Mutating a minibinder against a Bacillaceae heavy-metal-associated domain

Target, a heavy-metal-associated domain-containing protein from Bacillaceae (possibly one domain of it): MNQMVTFDVKGMHCPDCPTKIEKVILRTDGVNQIKINLENENGYVMYNKNSLDIKDIIEKISKMGFKVQNIQSNYEVKI

Starting minibinder, 79 residues: SMLARRYERIARRFEKAQRQFKKASGKRARALRTALFDLLFLLFMTIRKMAKDPNLRAQARRFHQQAQRYADWIVRNVN

The predicted pose of the binder on its target:
């Protein structure tokens, strides 16, 4: 089952940072798409939650030196 | 409001891409898949901005329900 998770990304200090994150995460089995916005300091990942835990994706981004915050799934947005 | 009109423009683009995806195959289907994910992200980001304004919360709630139905459709129909 595919799920969209959105998040903020802090620590991107170069124009290539979004591309670097996207390449690393897109290689991960179970990731369907990732987009990182440099200017807005946010992004999303669409992934298969049966194959992959969101914690693993977040850990990979963190190990690259970026801080991930405000992680939200499309099923848990409270208004 | 400006945010509500933005949501509605993005939702119309989503529904157009949805109709096109049902008829598409190969490279076109993959491009439409990417567009559907990007548009869904923009819908949720717009809803979150609306939810910050007390005057828009009821409308944001209704839009969230609609965006959730779009997400559910993606899960059933888009790999």
């Amino acid at each position: 089952m595919n799920q969209m998770v959105t998040f903020d990304v802090k620590g991107m200090h170069c124009p290539d940072c979004p591309t670097k994150i996207e390449k690393v995460i897109l290689r991960t089995d179970g990731v369907n798409q990732i987009k990182i916005n440099l200017e807005n300091e946010n992004g999303y990942v669409m992934y298969n939650k049966n194959s992959l835990d969101i914690k693993d994706i977040i850990e990979k981004i963190s190990k690259m030196g970026f801080k991930v915050q405000n992680i939200q799934s499309n099923y848990e947005v409270k208004i | 409001s400006m945010l509500a009109r933005r949501y509605e423009r993005i939702a119309r683009r989503f529904e157009k891409a949805q109709r096109q995806f049902k008829k598409a195959s190969g490279k076109r289907a993959r491009a439409l898949r990417t567009a559907l994910f990007d548009l869904l992200f923009l819908l949720f980001m717009t809803i979150r901005k609306m939810a910050k304004d007390p005057n828009l919360r009821a409308q944001a709630r209704r839009f969230h329900q609609q965006a959730q139905r779009y997400a559910d459709w993606i899960v059933r129909n888009v790999n």

The site combines target strand residues, including M4, T6, Q33, K35, Y44 and M46, with a loop running from Q72 to I79. Binder helix 2 lies across the strands and reaches that loop, which helix 3 also touches. All structures and binding effects here are computed predictions, not measurements. Each step mutates the parent sequence, meaning the best design so far.

Step 1 is F37W, on helix 2, where the phenylalanine rests against target Q33, Y44 and M46. It scores far below the parent sequence. No reliable binding mode emerges, so it is only an inference that the larger indole does not fit.

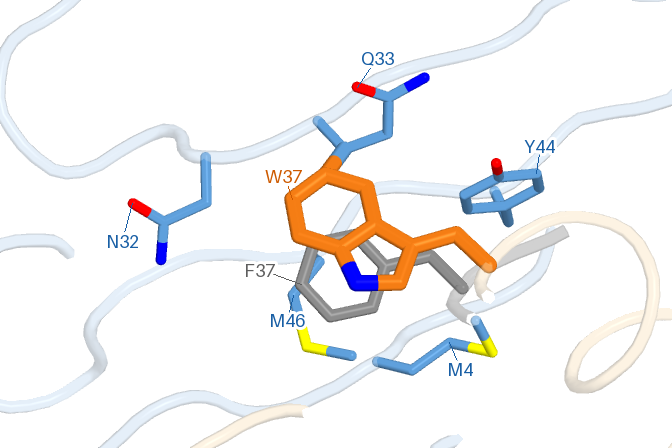
F37W, with the old side chain in gray, the new one in orange, and target Q33, Y44 and M46 in blue. These views use one predicted model apiece and draw its polar contacts as dashes; only those that persist from model to model count as bonds in the text.

Step 2, Q68E, changes a helix 3 glutamine that lies against target Y75. The mutation is predicted to destabilize the complex. The glutamate only grazes Y75, and several helix 2 contacts shift. A negative charge is probably a poor neighbor for this aromatic ring.

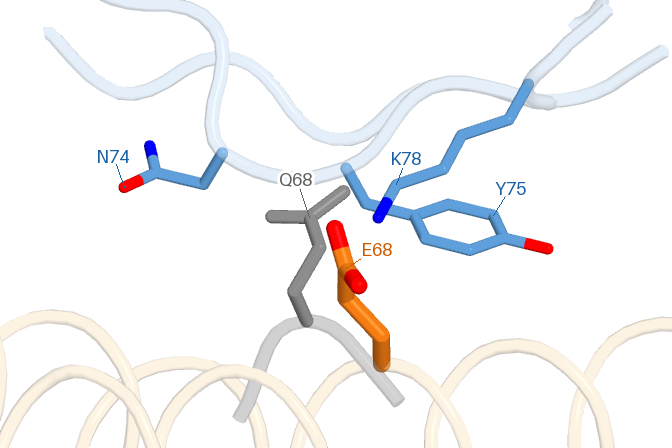
Q68E beside target N74, Y75 and K78.

In step 3, R33Y replaces a helix 2 arginine that just brushes target N32. It scores below the parent sequence. The tyrosine hydrogen bonds to the N32 backbone, while binder T34 loses its bond to target Q33. With other contacts both gained and lost, no clear cause stands out.

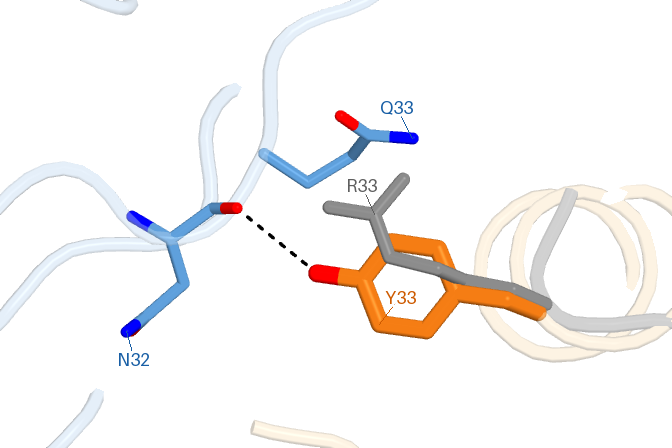
R33Y near target N32 and Q33, with the old binder laid onto the new pose.

Step 4 is R48D. This helix 2 arginine hydrogen bonds to target T6 and Q72 and leans on V77. The predicted result is a strongly destabilized complex, with no dependable pose. Aspartate reverses the charge and is presumably unable to bridge strand and loop as the long, hydrogen-bond-donating arginine does.

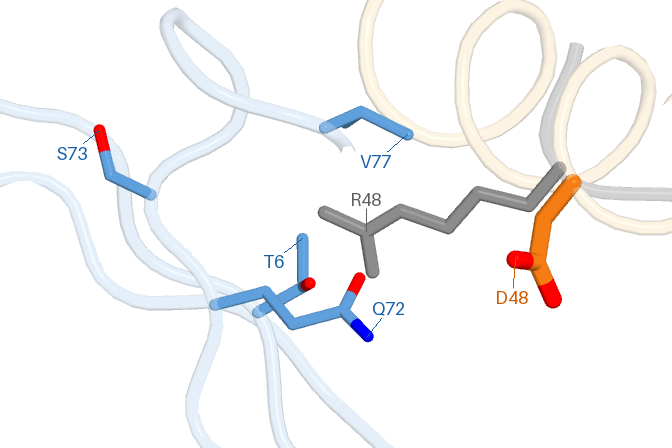
R48D with target T6, Q72, S73 and V77.

Step 5 combines F41L, A60E and N79D. Binder F41, on helix 2, covers target M4, T6, G43 and Y44; A60, on helix 3, touches target I79; and the terminal N79 skims target N2 and N32. The variant scores far below the parent sequence and cannot be placed with confidence. Losing the ring or putting a charge beside a hydrophobic residue could be responsible, but this step cannot separate the mutations.

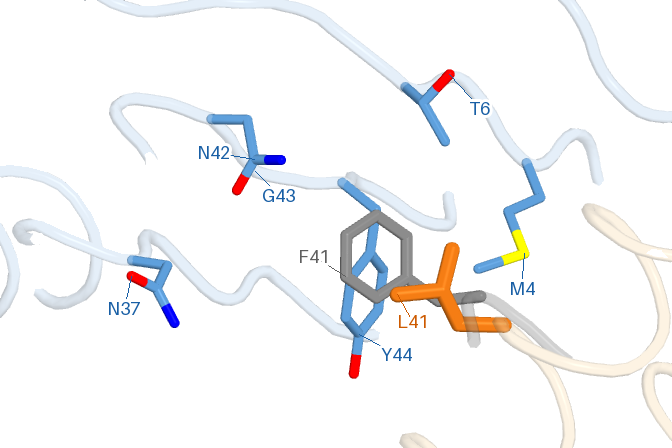
F41L among target M4, T6, G43 and Y44.

Step 6, Q68N, shortens the amide side chain next to target Y75. It scores above the starting design and becomes the parent sequence. Asparagine keeps the Y75 contact, binder R33 and H64 gain hydrogen bonds to the target backbone at N32 and N74, and binder R57 reaches target I79, although the bond from binder T34 to target Q33 goes. The shorter neutral group may let helix 3 settle against the loop.

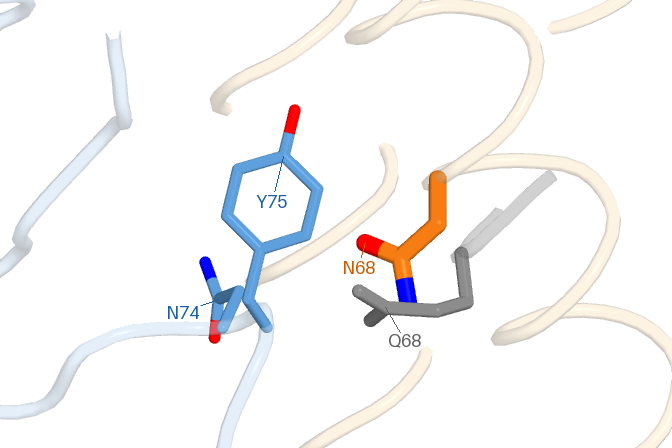
Q68N beside target N74 and Y75.

Step 7 makes N79L at the binder's tail, where asparagine hardly reaches target N2 and N32. This is predicted to stabilize the complex and is carried forward. Leucine packs against both residues, suggesting that nonpolar bulk covers this edge of the site better than a small amide.

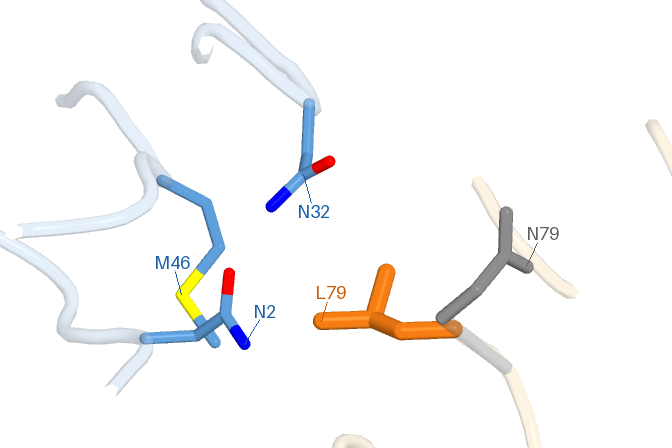
N79L with target N2, N32 and M46.

In step 8, L40I, M45I and L79I arrive together. On helix 2, L40 touches target M4 and M45 touches target T6, while binder L79 sits on target N2 and N32. The combination falls far below the parent sequence, leaving no trustworthy pose. Isoleucine branches close to the backbone, which could disturb both the helix and its packing, though no single mutation can be blamed.

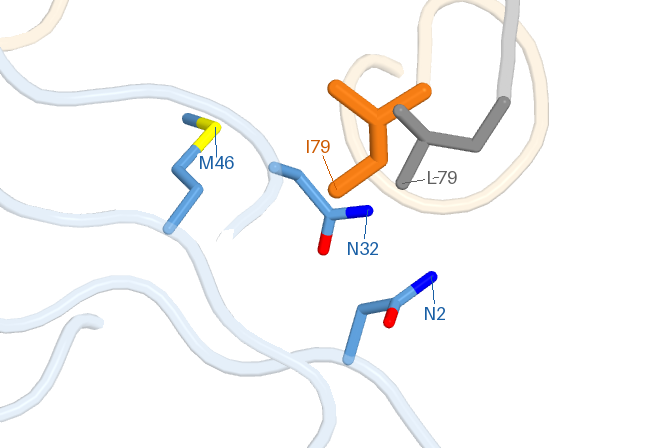
L79I with target N2, N32 and M46.

Step 9, R48E, replaces the arginine linking target T6, Q72 and V77. It is predicted to destabilize the complex severely, and the binder's placement is uncertain. Glutamate's extra length over aspartate brings no rescue, pointing to a need for arginine's hydrogen-bond donors, reach or charge.

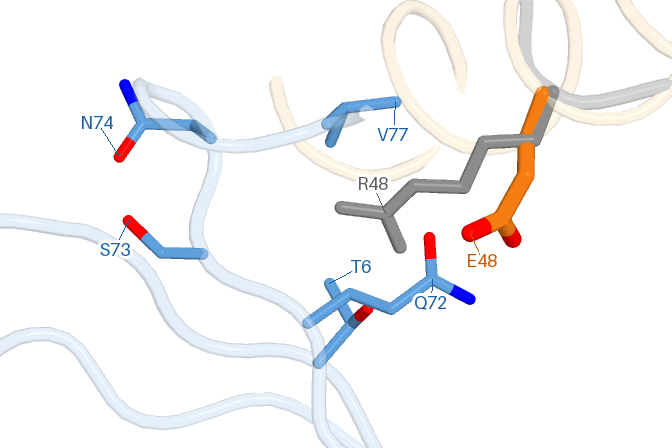
R48E laid onto the earlier design's pose, near target T6, Q72 and V77.

Step 10 is N68E. In the current parent sequence, this asparagine hydrogen bonds to target N74 as well as touching Y75. The variant scores lower. Glutamate keeps the Y75 contact but not the bond, and binder R48 slips off target V77. As in step 2, an acid seems unsuited to this spot.

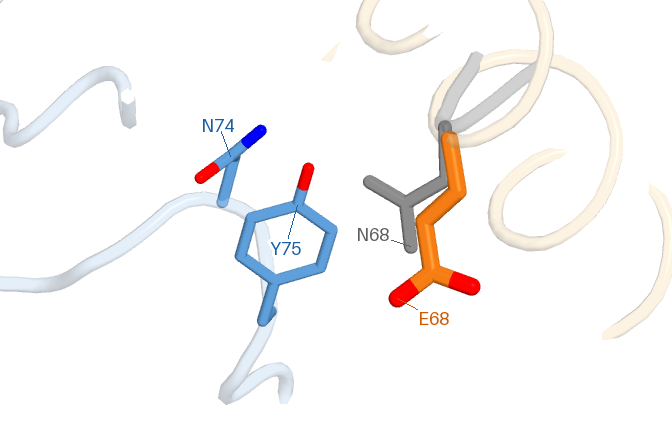
N68E beside target N74 and Y75.

Step 11, F41Y, adds a hydroxyl to the ring lying on target M4, T6 and Y44. It scores far below the parent sequence. Yet tyrosine keeps that packing and adds a hydrogen bond to target N42, while binder N68 loses its bond to target N74. The contacts do not explain so large a drop, although stripping water from the hydroxyl may cost more than its new bond repays.

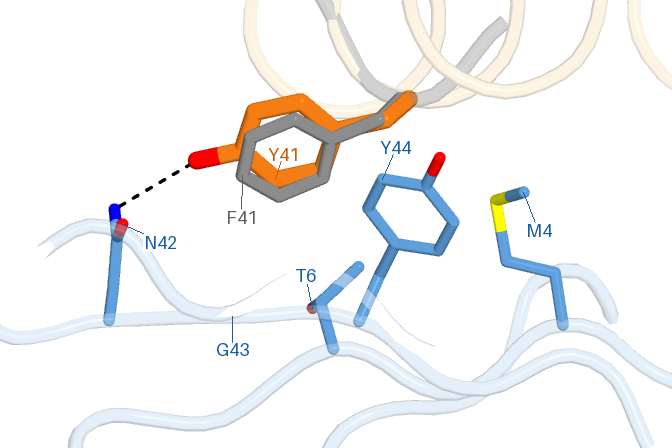
F41Y among target M4, T6, N42 and Y44.

With step 12, F37Q puts an amide in place of the ring on target Q33, Y44 and M46. The prediction is a much less stable complex with no well-defined arrangement. Taken with F37W, this suggests that the patch selects for both hydrophobicity and size.

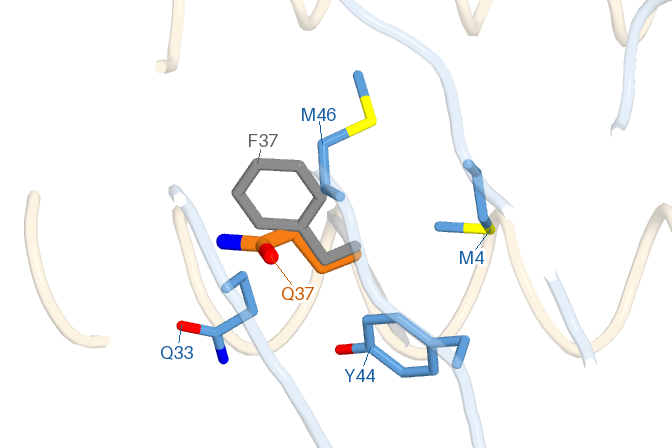
F37Q laid onto the earlier design's pose, near target Q33, Y44 and M46.

Step 13 combines F44Y, R61M and N68Q. Binder F44, on helix 2, touches target N74; R61, on helix 3, touches target I79; and N68 engages target N74 and Y75. The variant scores about level with the parent sequence, which stays unchanged. The new tyrosine hydrogen bonds to target N74 and reaches M4, and the glutamine bonds to the N74 backbone. However, the methionine finds no lasting partner and other loop contacts disappear, so gains and losses may cancel.

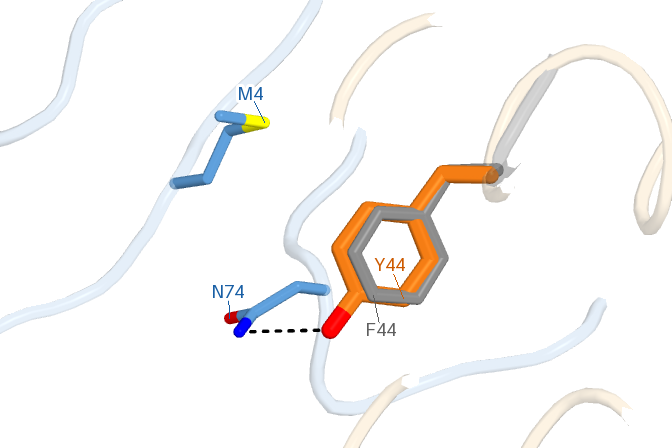
Binder F44Y with target M4 and N74.

Step 14 is A71H, at a helix 3 alanine that scarcely meets target N74. It is predicted to stabilize the complex and joins the parent sequence. Histidine hydrogen bonds to the backbone of target N2 and packs against Q3, M46 and N74. It appears to fill vacant space between strands and loop, outweighing a lost contact between binder A51 and target I79.

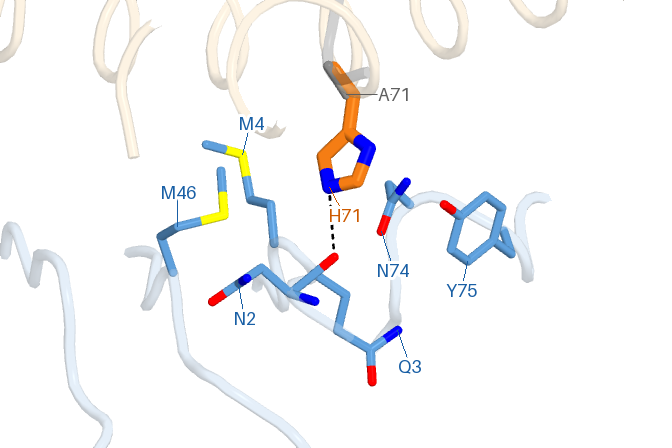
A71H among target N2, Q3, M46 and N74.

Step 15 makes F44L, N68L and H71F. All three old residues contact target N74, with the asparagine also on Y75 and the histidine on N2, Q3 and M46. The set scores above the parent sequence and is kept. Binder L44 stays on target N74, L68 stays on target Y75, and F71 spans target Q3, M46, N74 and Y75. Binder I47, R48 and H64 gain loop contacts, while A60 and R61 leave target I79. Nonpolar packing around Y75 may more than replace the lost hydrogen bonds, but the credit belongs to the set.

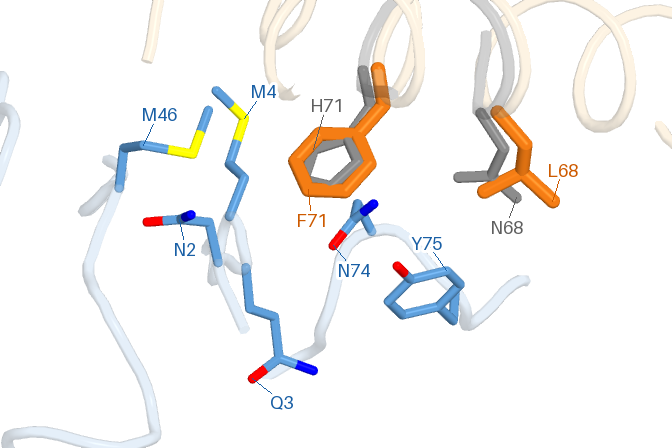
H71F and N68L with target Q3, M46, N74 and Y75.

Step 16 is F41L alone, where the ring now rests on target T6, G43 and Y44. It scores far below the parent sequence and yields no convincing pose. Hydrophobicity alone seems insufficient, perhaps because a flat ring fits over the glycine-containing strand better than leucine can. This mutation could also account for step 5.

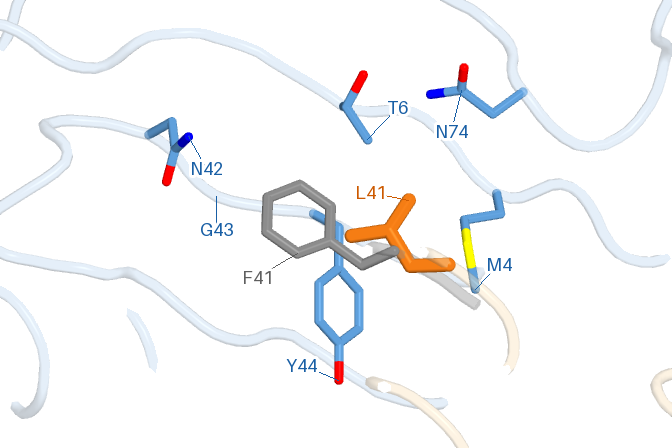
F41L among target T6, G43 and Y44.

In step 17, F41K puts lysine over the same target residues, T6, G43 and Y44. A large destabilization is predicted, with no reliable placement. The likely cost is losing the ring while forcing a charge into a packed surface.

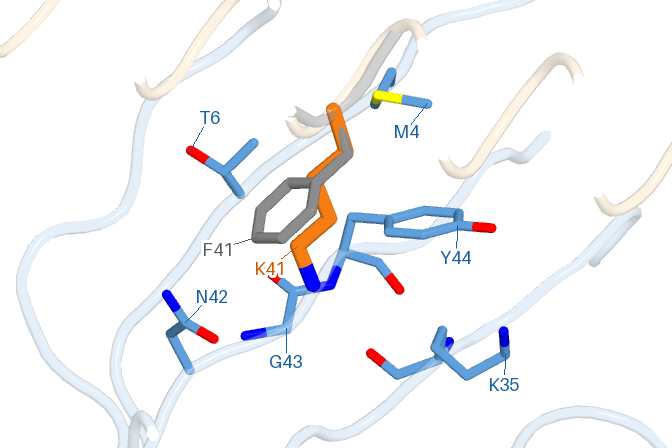
F41K laid onto the earlier design's pose, near target T6, K35, G43 and Y44.

Step 18, L44G, removes the side chain touching target N74. It scores below the parent sequence. Glycine makes only glancing contact there, and although binder L40 gains target Y75, binder I47 loses target V77 and R48 loses its bond to the target E76 backbone. Reduced packing and a more flexible helix are plausible causes.

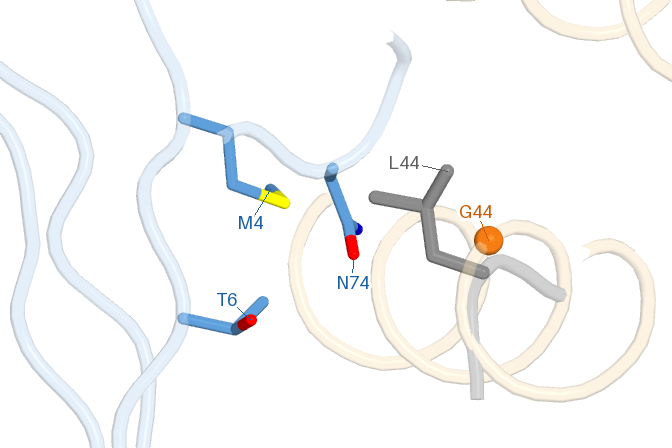
L44G with target M4, T6 and N74.

The best design overall comes from step 15. It carries F44L, Q68L, A71F and N79L relative to the start, scores far above it, and has a confidently predicted interface.

Final sequence: SMLARRYERIARRFEKAQRQFKKASGKRARALRTALFDLLFLLLMTIRKMAKDPNLRAQARRFHQQALRYFDWIVRNVL

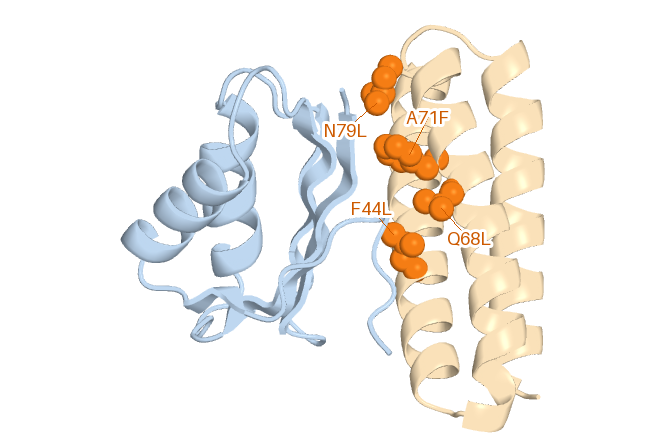
The final complex, with the target in pale blue, the binder in pale orange, and side chains that differ from the start as orange spheres.

For this target, the predictions favor a helix 2 core of phenylalanine at binder 37 and 41, on either side of target Y44, and arginine at 48 to bond with target T6 and the Q72 loop. Binder D38 forms a salt bridge with target K35, though no mutation tests its importance. Around that core, they favor a ring at binder 71 to bridge strands and loop, leucine at 79 to cover target N2, N32 and M46, and a neutral residue at 68 against target Y75. Asparagine serves at 68, as does leucine when accompanied by L44 and F71.

The predictions disfavor acids at binder 48 or 68, tryptophan or glutamine at 37, leucine, lysine or even tyrosine at 41, tyrosine at 33, glycine at 44, and the combined isoleucines at 40, 45 and 79. An added hydrogen bond is no guarantee of better predicted binding here. The favored design keeps its central anchors intact and adds well-fitted nonpolar contact around them.